# Mutating a nanobody against archaeal ribosomal protein eS27

The target was eS27, a protein of the small ribosomal subunit in Archaea.

Target sequence: MPQIKQLILTPRSAFLKIKCPKCGMERIVFSHSTHKVYCEGCGELLVIPTGGKAIINSKEIKRVDL

Starting nanobody: QVQLQESGGGLVQAGGSLRLSCAASGSIVSDYIMGWYRQAPGKQRELVAVIVDRGTDYADSVKGRFTISRDNAKNTVYLQMDSLRPEDTAVYYCNAQDKYYNYGRYWGQGTQVTVSS

The predicted pose of the binder on its target:
Amino acid sequence: MPQIKQLILTPRSAFLKIKCPKCGMERIVFSHSTHKVYCEGCGELLVIPTGGKAIINSKEIKRVDL
Amino acid sequence: QVQLQESGGGLVQAGGSLRLSCAASGSIVSDYIMGWYRQAPGKQRELVAVIVDRGTDYADSVKGRFTISRDNAKNTVYLQMDSLRPEDTAVYYCNAQDKYYNYGRYWGQGTQVTVSS
Repeated sequence: MPQIKQLILTPRSAFLKIKCPKCGMERIVFSHSTHKVYCEGCGELLVIPTGGKAIINSKEIKRVDL
Repeated sequence: QVQLQESGGGLVQAGGSLRLSCAASGSIVSDYIMGWYRQAPGKQRELVAVIVDRGTDYADSVKGRFTISRDNAKNTVYLQMDSLRPEDTAVYYCNAQDKYYNYGRYWGQGTQVTVSS
């Protein structure tokens, strides 16, 4: 009998609440951002795109999910 | 590409309630990360509430008192503000943000909320 192939769920993208490490301003970012994102309060670079999961410069990250 | 118009601000006594509305045109609110921000004089603008898809989140200072909601038929986002406090006094801004951060963020002109003690 053939084995039932397990459906592999890839990690889903998410909308994330992040906090600027320099000034504390919060905003929402996409986990797979295609653009650099800068803090609107102080200009700190918060998000660096990679072609997949972005590098996020925040010590506090919370998913905004169901 | 999306235009936002806030309304519903005003003067209210502490403990009272207000409902802010953010009417959108030019695009559908369900296609965006929709949020409410506020800025008190001399303070940095802060995130108050956000709604995206079926998810919501709030600033700790407003949890349990404020509720964000979306009415897709009216293309409008609301902020129900209950148990208002003097520290909630600020200009409240509606924000629409591209879900994938490929294109800018859009702001309304703001609506003043003043809570007297």

The site lay across target strands bearing Phe15, Lys17, Met25 to Phe30 and Lys62, bordered by loops that included Ser33 to Val37, Glu40 and Val64 to Leu66. Numbering is sequential along each chain and follows no antibody scheme. All structures and binding effects described here were computed rather than measured. Each trial was built on the working design, the best one up to that point, and compared with it.

## Trial 1: Gly55Asn

Gly55, in the nanobody's CDR2, only grazed target Val64 and Asp65. The predicted outcome of Gly55Asn was a large loss of binding. The variant could not be placed reliably on the target. The loop may have needed a backbone conformation that glycine adopts more easily than other residues.

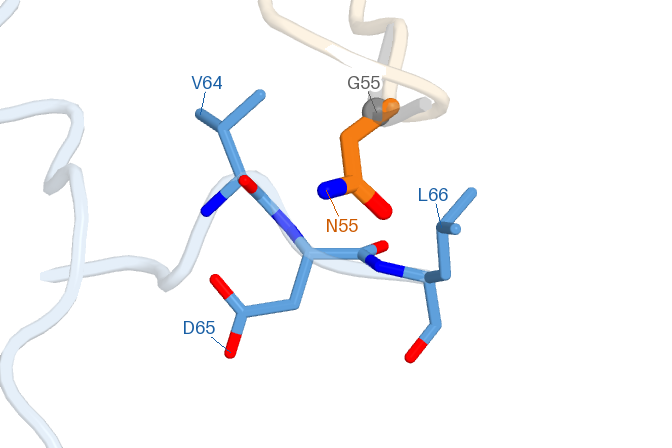
Gly55Asn laid onto the earlier design's pose, with the old residue gray, the new side chain orange and target Val64, Asp65 and Leu66 blue. The close-ups each come from a single predicted structure, whose polar contacts are dashed; some don't hold up in repeat predictions, and the text doesn't count them.

## Trial 2: Ile33Arg

Ile33, in CDR1, rested against target Phe15 and Ile28. In the prediction, Ile33Arg appeared detrimental to binding. No dependable pose emerged, but a long, charged side chain was probably a poor partner for these two hydrophobic residues.

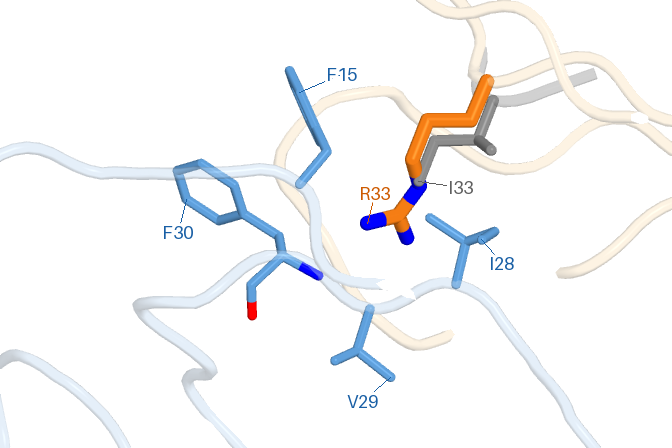
Ile33Arg with target Phe15, Ile28, Val29 and Phe30.

## Trial 3: Gly55Ser

Serine replaced nanobody Gly55, at the fringe of target Val64 and Asp65. The variant's predicted grip loosened greatly, and its placement was uncertain. That so small a side chain was costly suggested a need for glycine itself.

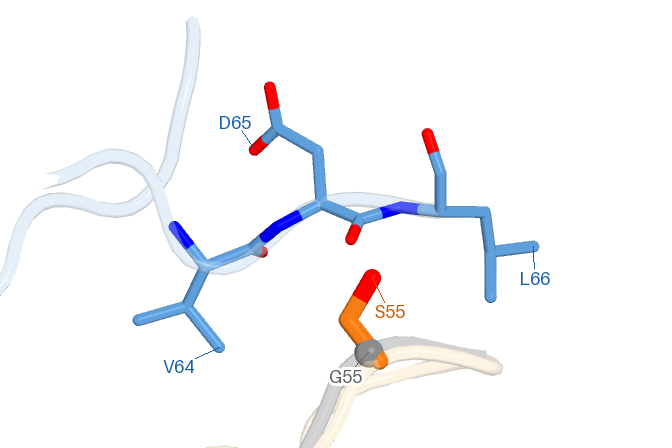
Gly55Ser laid onto the earlier design's pose, beside target Val64, Asp65 and Leu66.

## Trial 4: Tyr101Asp and Tyr103Thr

In CDR3, Tyr101 made a backbone hydrogen bond to target His35, while Tyr103 had no consistent contact. The variant carrying Tyr101Asp and Tyr103Thr was predicted to be much the stronger binder, and it became the working design.

Asp101 only brushed target His35, and Thr103 now lay against it. Between them, nanobody Asn102 gained a backbone hydrogen bond to target Arg27, contact with Val29 and a hydrogen bond to the Phe30 backbone. Removing the bulky rings may have let the loop settle closer, though neither mutation could be credited alone.

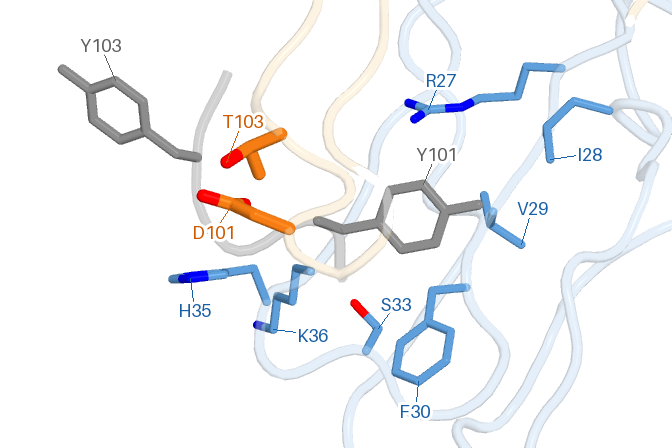
Tyr101Asp and Tyr103Thr with target Arg27 to Phe30, Ser33, His35 and Lys36.

## Trial 5: Gly55Phe and Arg105Lys

Nanobody Gly55 skimmed target Val64 and Asp65. Arg105, in CDR3, formed a salt bridge with target Glu40 while lying against the like-charged Arg27. The computed effect of Gly55Phe with Arg105Lys was strongly negative, and the pose was unresolved. Lysine kept the charge, and losing the glycine could have sufficed to explain the result, but the two were not separated.

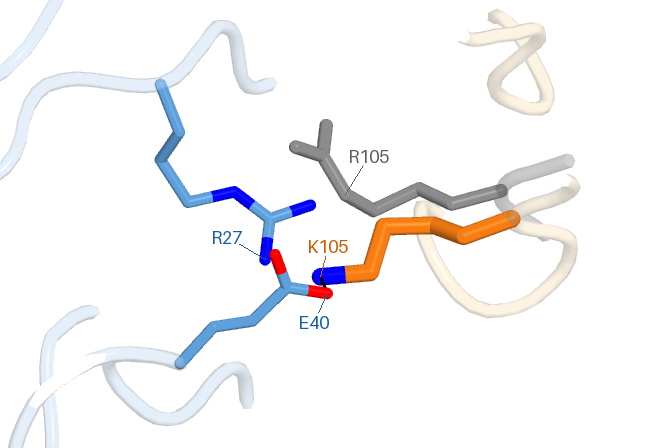
Arg105Lys with target Arg27 and Glu40.

## Trial 6: Asp57Glu

Asp57, in CDR2, formed salt bridges with target Lys17 and Lys62 and touched Val64. The predicted outcome of Asp57Glu was a loss of binding. Glutamate held target Lys62 and Val64 but lost Lys17, while nanobody Asp101 moved against target His35. With the charge unchanged, the extra methylene probably made for a poorer fit.

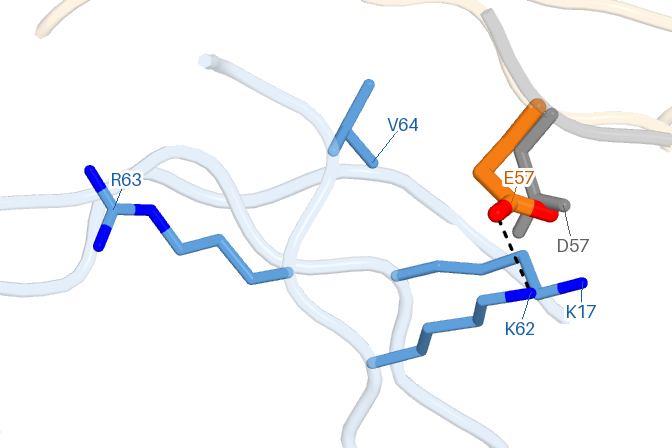
Asp57Glu with target Lys17, Lys62, Arg63 and Val64.

## Trial 7: Thr56Tyr

Thr56, in CDR2, had only glancing contact with target Val64. Thr56Tyr appeared inconsequential for predicted binding and was not kept. The tyrosine was just as peripheral, so this side chain probably pointed largely away from the target.

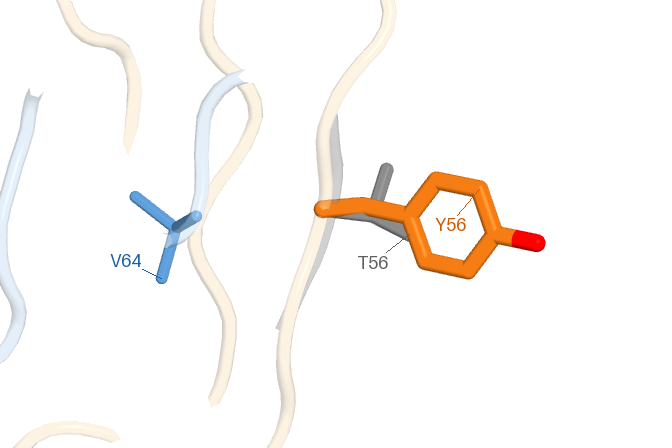
Thr56Tyr with target Val64.

## Trial 8: Asn102Phe

Nanobody Asn102 nestled among target Val29, Phe30 and Val37. It hydrogen-bonded to target Ser33 and the Phe30 backbone, and through its own backbone to Arg27. With Asn102Phe, the modelled grip loosened sharply.

The ring touched target Val29, Phe30, Ser33 and Val37, but the hydrogen bonds vanished, as did the contact between nanobody Thr103 and target His35. Despite its hydrophobic lining, this niche seemed to need a compact polar group.

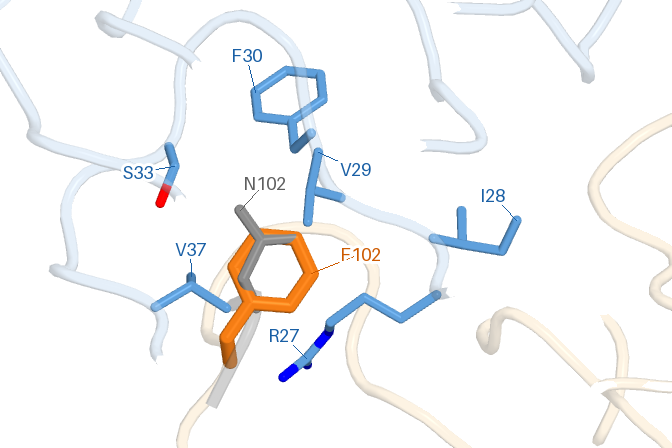
Asn102Phe with target Arg27 to Phe30, Ser33 and Val37.

## Trial 9: Asp101Gly

Nanobody Asp101 made only marginal contact with target His35. The Asp101Gly variant was predicted to be the weaker binder. Glycine was equally marginal, but neighboring Asn102 lost its backbone hydrogen bond to target Arg27. A more flexible CDR3 may have held that asparagine less precisely.

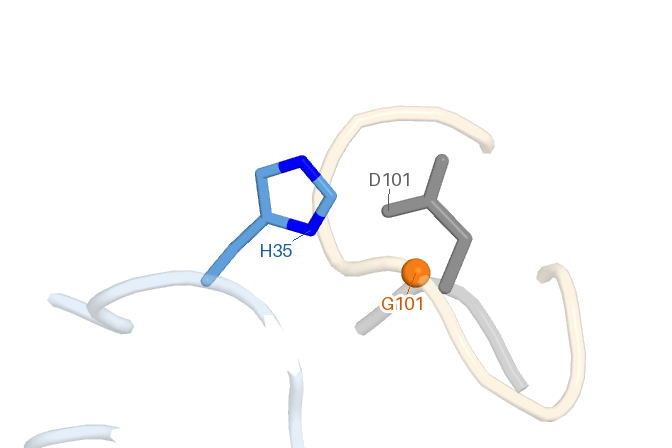
Asp101Gly with target His35.

## Trial 10: Val52Ile and Asn102Met

Val52, in CDR2, lay against target Phe15 and Val64, and Asn102 hydrogen-bonded to target Arg27, Phe30 and Ser33. The predicted effect of Val52Ile with Asn102Met was negative.

Ile52 additionally reached target Asp65. Met102 touched target Val29, Phe30 and Val37 but made none of the hydrogen bonds. This echoed the phenylalanine variant and made position 102 the likelier cause, although Val52Ile was not tested alone.

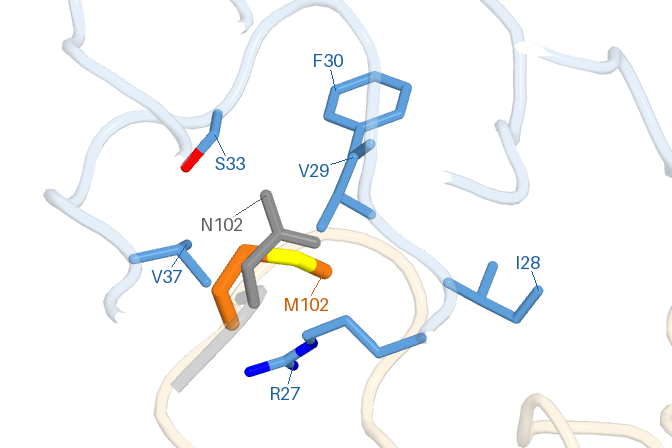
Asn102Met with target Arg27 to Phe30, Ser33 and Val37.

## Trial 11: Gly55His and Asp101Gly

Nanobody Gly55 sat at the edge of target Val64 and Asp65, and Asp101 at the edge of His35. The computed outcome of Gly55His with Asp101Gly was a loss of binding.

His55 leaned on target Val64 and Asp65, and Gly101 made a backbone hydrogen bond to His35, but nanobody Val52 lost target Val64. Asp101Gly had been unfavorable alone, so the histidine's share was unclear.

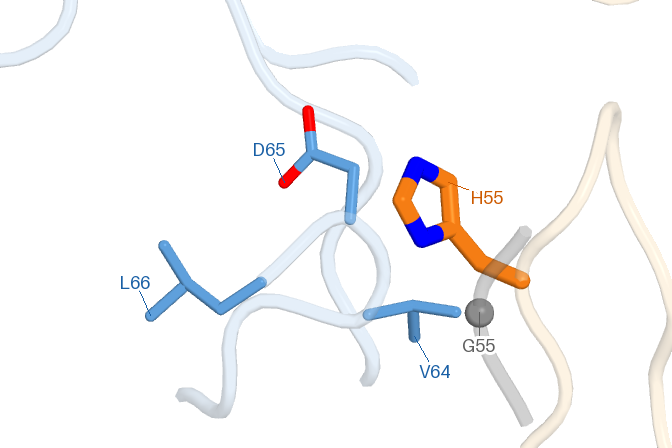
Gly55His with target Val64, Asp65 and Leu66.

## Trial 12: Gly55Ala and Arg105Asn

Nanobody Gly55 lightly touched target Val64 and Asp65, while Arg105 lay by target Arg27 and paired with Glu40. Together, Gly55Ala and Arg105Asn appeared detrimental to predicted binding.

Ala55 met target Val64 and Asp65 more fully, and Asn105 made a hydrogen bond to Glu40 in place of the salt bridge. Nanobody Asp101 gained contact with target His35, but Val52 lost its contact with target Val64 and Asn102 its packing against target Phe30. Either mutation could have been responsible.

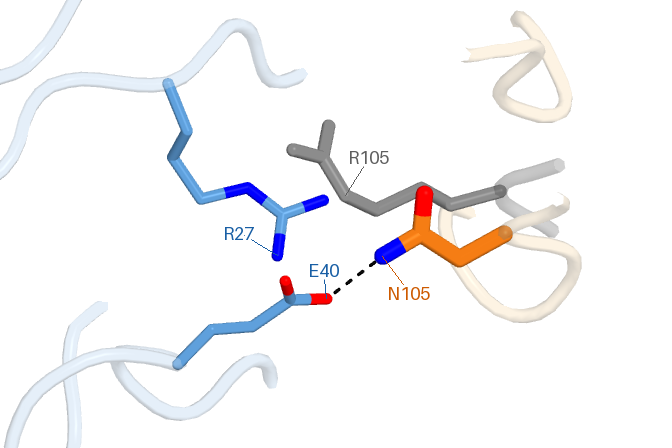
Arg105Asn with target Arg27 and Glu40.

## Trial 13: Asp57Gln

Nanobody Asp57 bridged target Lys17 and Lys62 beside Val64. With Asp57Gln, the predicted grip loosened greatly, and no reliable pose was found. Glutamine resembles glutamate in length but is neutral, so its larger penalty suggested that the lysines needed a negative partner.

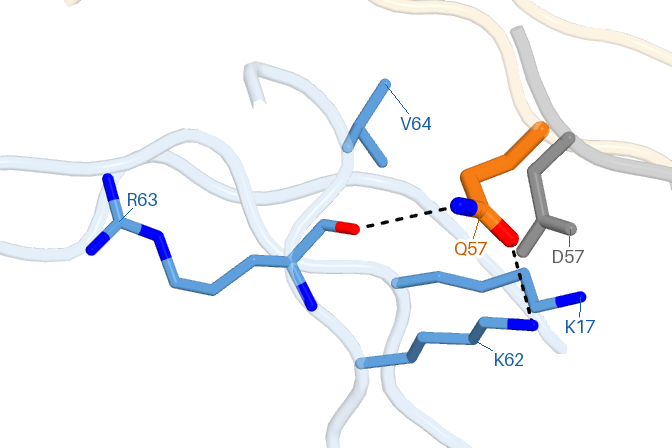
Asp57Gln with target Lys17, Lys62, Arg63 and Val64.

## Trial 14: Asp57Tyr and Lys99Tyr

Nanobody Asp57 paired with target Lys17 and Lys62, and Lys99, in CDR3, rested on target Phe15. The variant with Asp57Tyr and Lys99Tyr was predicted to be far the weaker binder. Its position on the target was uncertain. Losing the carboxylate could have accounted for this, which left Lys99Tyr unjudged.

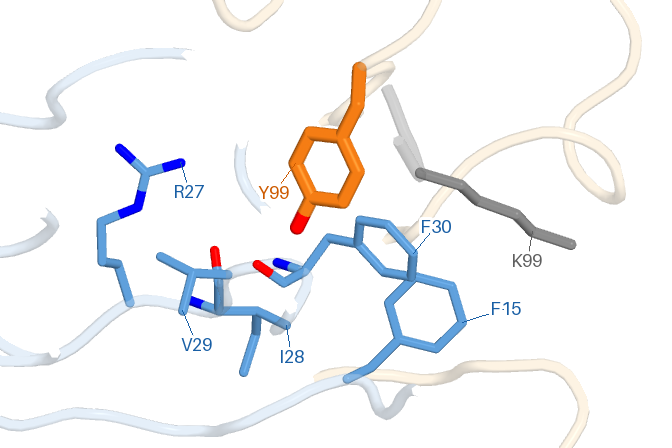
Lys99Tyr laid onto the earlier design's pose, with target Phe15 and Arg27 to Phe30.

## Trial 15: Val50Ser

Val50, in CDR2, sat against target Ile28. The predicted effect of Val50Ser was positive, and the mutation joined the working design.

Serine scarcely reached target Ile28, but nanobody framework residue Leu47 now contacted it. Nanobody Asp53 also came near the like-charged target Asp65. The smaller side chain may have let the surfaces seat differently, though the contacts did not clearly explain the gain.

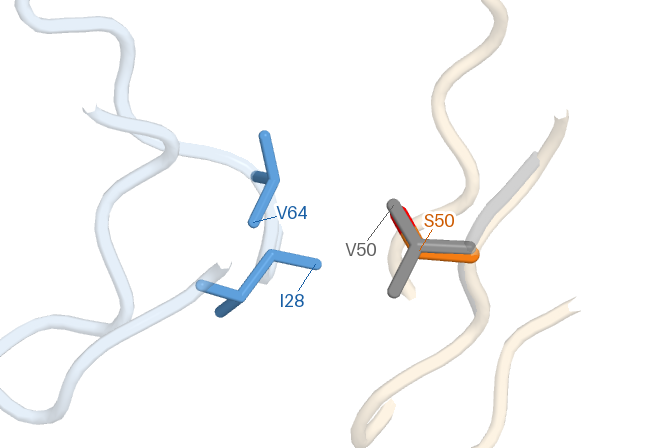
Val50Ser with target Ile28 and Val64.

## Trial 16: Gly55Ala and Arg105Glu

Nanobody Gly55 grazed target Val64 to Leu66, and Arg105 lay between target Arg27 and its salt-bridge partner Glu40. The modelled outcome of Gly55Ala with Arg105Glu was a large loss of binding.

Ala55 contacted target Asp65. Glu105 bridged to target Arg27 but now faced the like charge of Glu40. Nanobody Gln44 lost target Met25, and Val52 lost target Val64 and Asp65. The penalty exceeded that of Gly55Ala with Arg105Asn, hinting that an acid was unwelcome, although the working design had since changed.

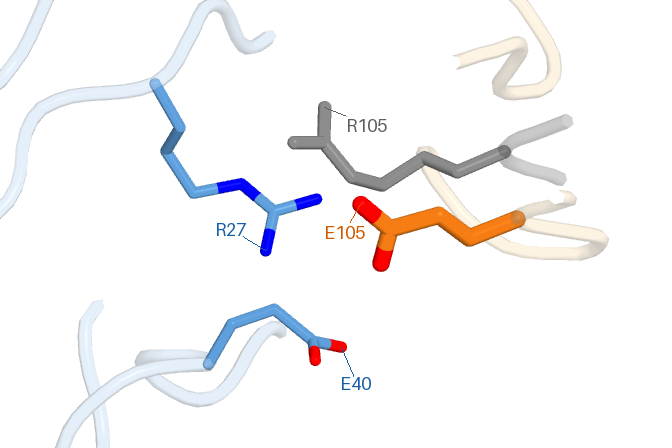
Arg105Glu with target Arg27 and Glu40.

## Trial 17: Ile28Thr and Tyr100Phe

The nanobody's own Ile28, in CDR1, had no lasting target contact, while Tyr100, in CDR3, lay against target Phe15 and Phe30. Ile28Thr with Tyr100Phe appeared beneficial to predicted binding, and both were carried forward.

Thr28 stayed clear of the target, and Phe100 kept the same aromatic partners. Shedding a hydroxyl may have suited that nonpolar patch, but the contacts showed no cause and neither mutation was isolated.

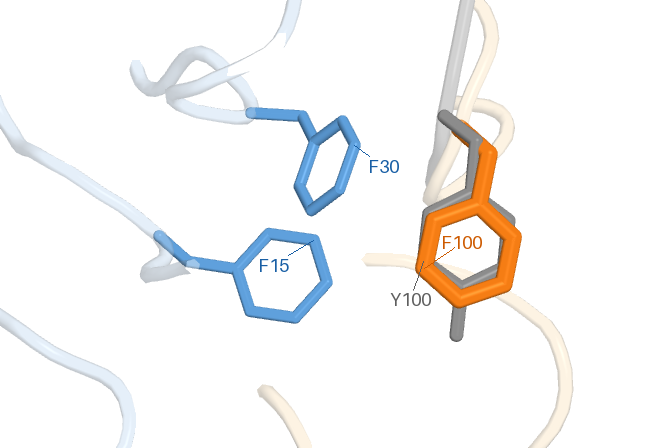
Tyr100Phe with target Phe15 and Phe30.

## Trial 18: Asp57Glu

In the updated working design, Asp57 still engaged target Lys17, Lys62 and Val64. With Asp57Glu, the predicted grip loosened.

This time glutamate kept both salt bridges. However, nanobody Leu47 lost target Lys17 and Val52 lost target Val64, while Ser50 gained target Ile28. The longer side chain apparently could reach both lysines only at some cost to the surrounding fit.

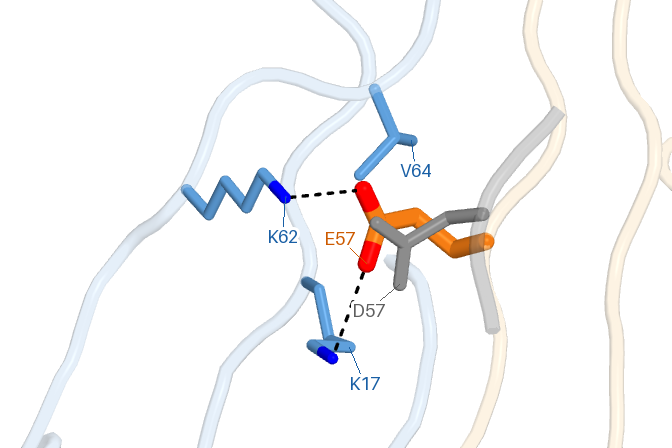
Asp57Glu with target Lys17, Lys62 and Val64.

## Trial 19: Ser50Asn and Asp53Arg

In CDR2, Ser50 hardly touched target Ile28, and Asp53 sat near the like-charged target Asp65. The variant with Ser50Asn and Asp53Arg was predicted to be the weaker binder.

Asn50 contacted target Ile28, Arg53 found no steady partner, and nanobody Gln97 lost a hydrogen bond to target Arg27. Reversing the charge thus yielded no salt bridge. Renewed bulk at position 50 may have contributed, but the mutations were not separated.

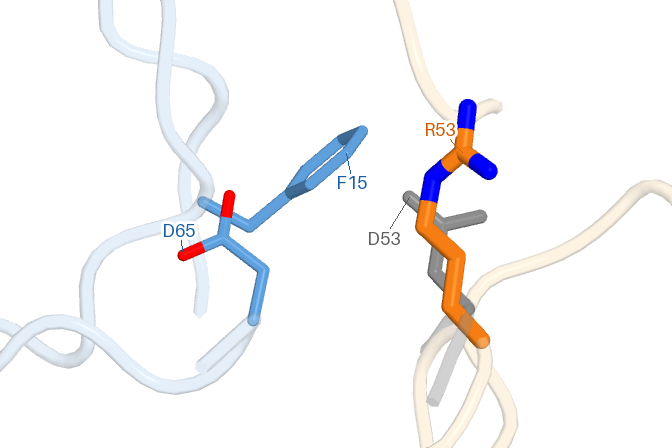
Asp53Arg with target Phe15 and Asp65.

## The final design and what the target favors

The best design came from trial 17 and carried Ile28Thr, Val50Ser, Tyr100Phe, Tyr101Asp and Tyr103Thr. It was predicted to bind far better than the starting nanobody, with a confidently modelled interface.

Final nanobody: QVQLQESGGGLVQAGGSLRLSCAASGSTVSDYIMGWYRQAPGKQRELVASIVDRGTDYADSVKGRFTISRDNAKNTVYLQMDSLRPEDTAVYYCNAQDKFDNTGRYWGQGTQVTVSS

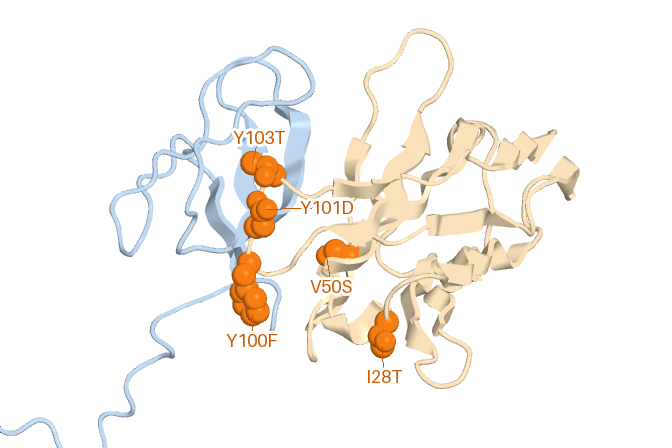
The final complex, with the target pale blue, the nanobody pale orange and the side chains that differ from the start as orange spheres.

The predictions favored a hydrophobic center, with nanobody Ile33, Leu47, Val52 and Phe100 covering the patch formed by target Phe15, Ile28, Phe30 and Val64. Around it they favored well-fitted polar groups: the short acid Asp57 between target Lys17 and Lys62, and Asn102 hydrogen-bonding to target Arg27, Phe30 and Ser33. Arg105 remained paired with target Glu40, though it was never changed alone.

Smaller residues were preferred in several places, with serine at nanobody position 50 and the Asp101 and Thr103 pair flanking Asn102. Every variant that gave up Gly55 was predicted to bind worse, whereas position 56 tolerated a ring.

The predictions argued against arginine at nanobody position 33, a longer or neutral residue at 57, glycine at 101 and a large hydrophobe at 102. Added contact was not enough in itself, and the favored designs were those that preserved the fit of these polar anchors.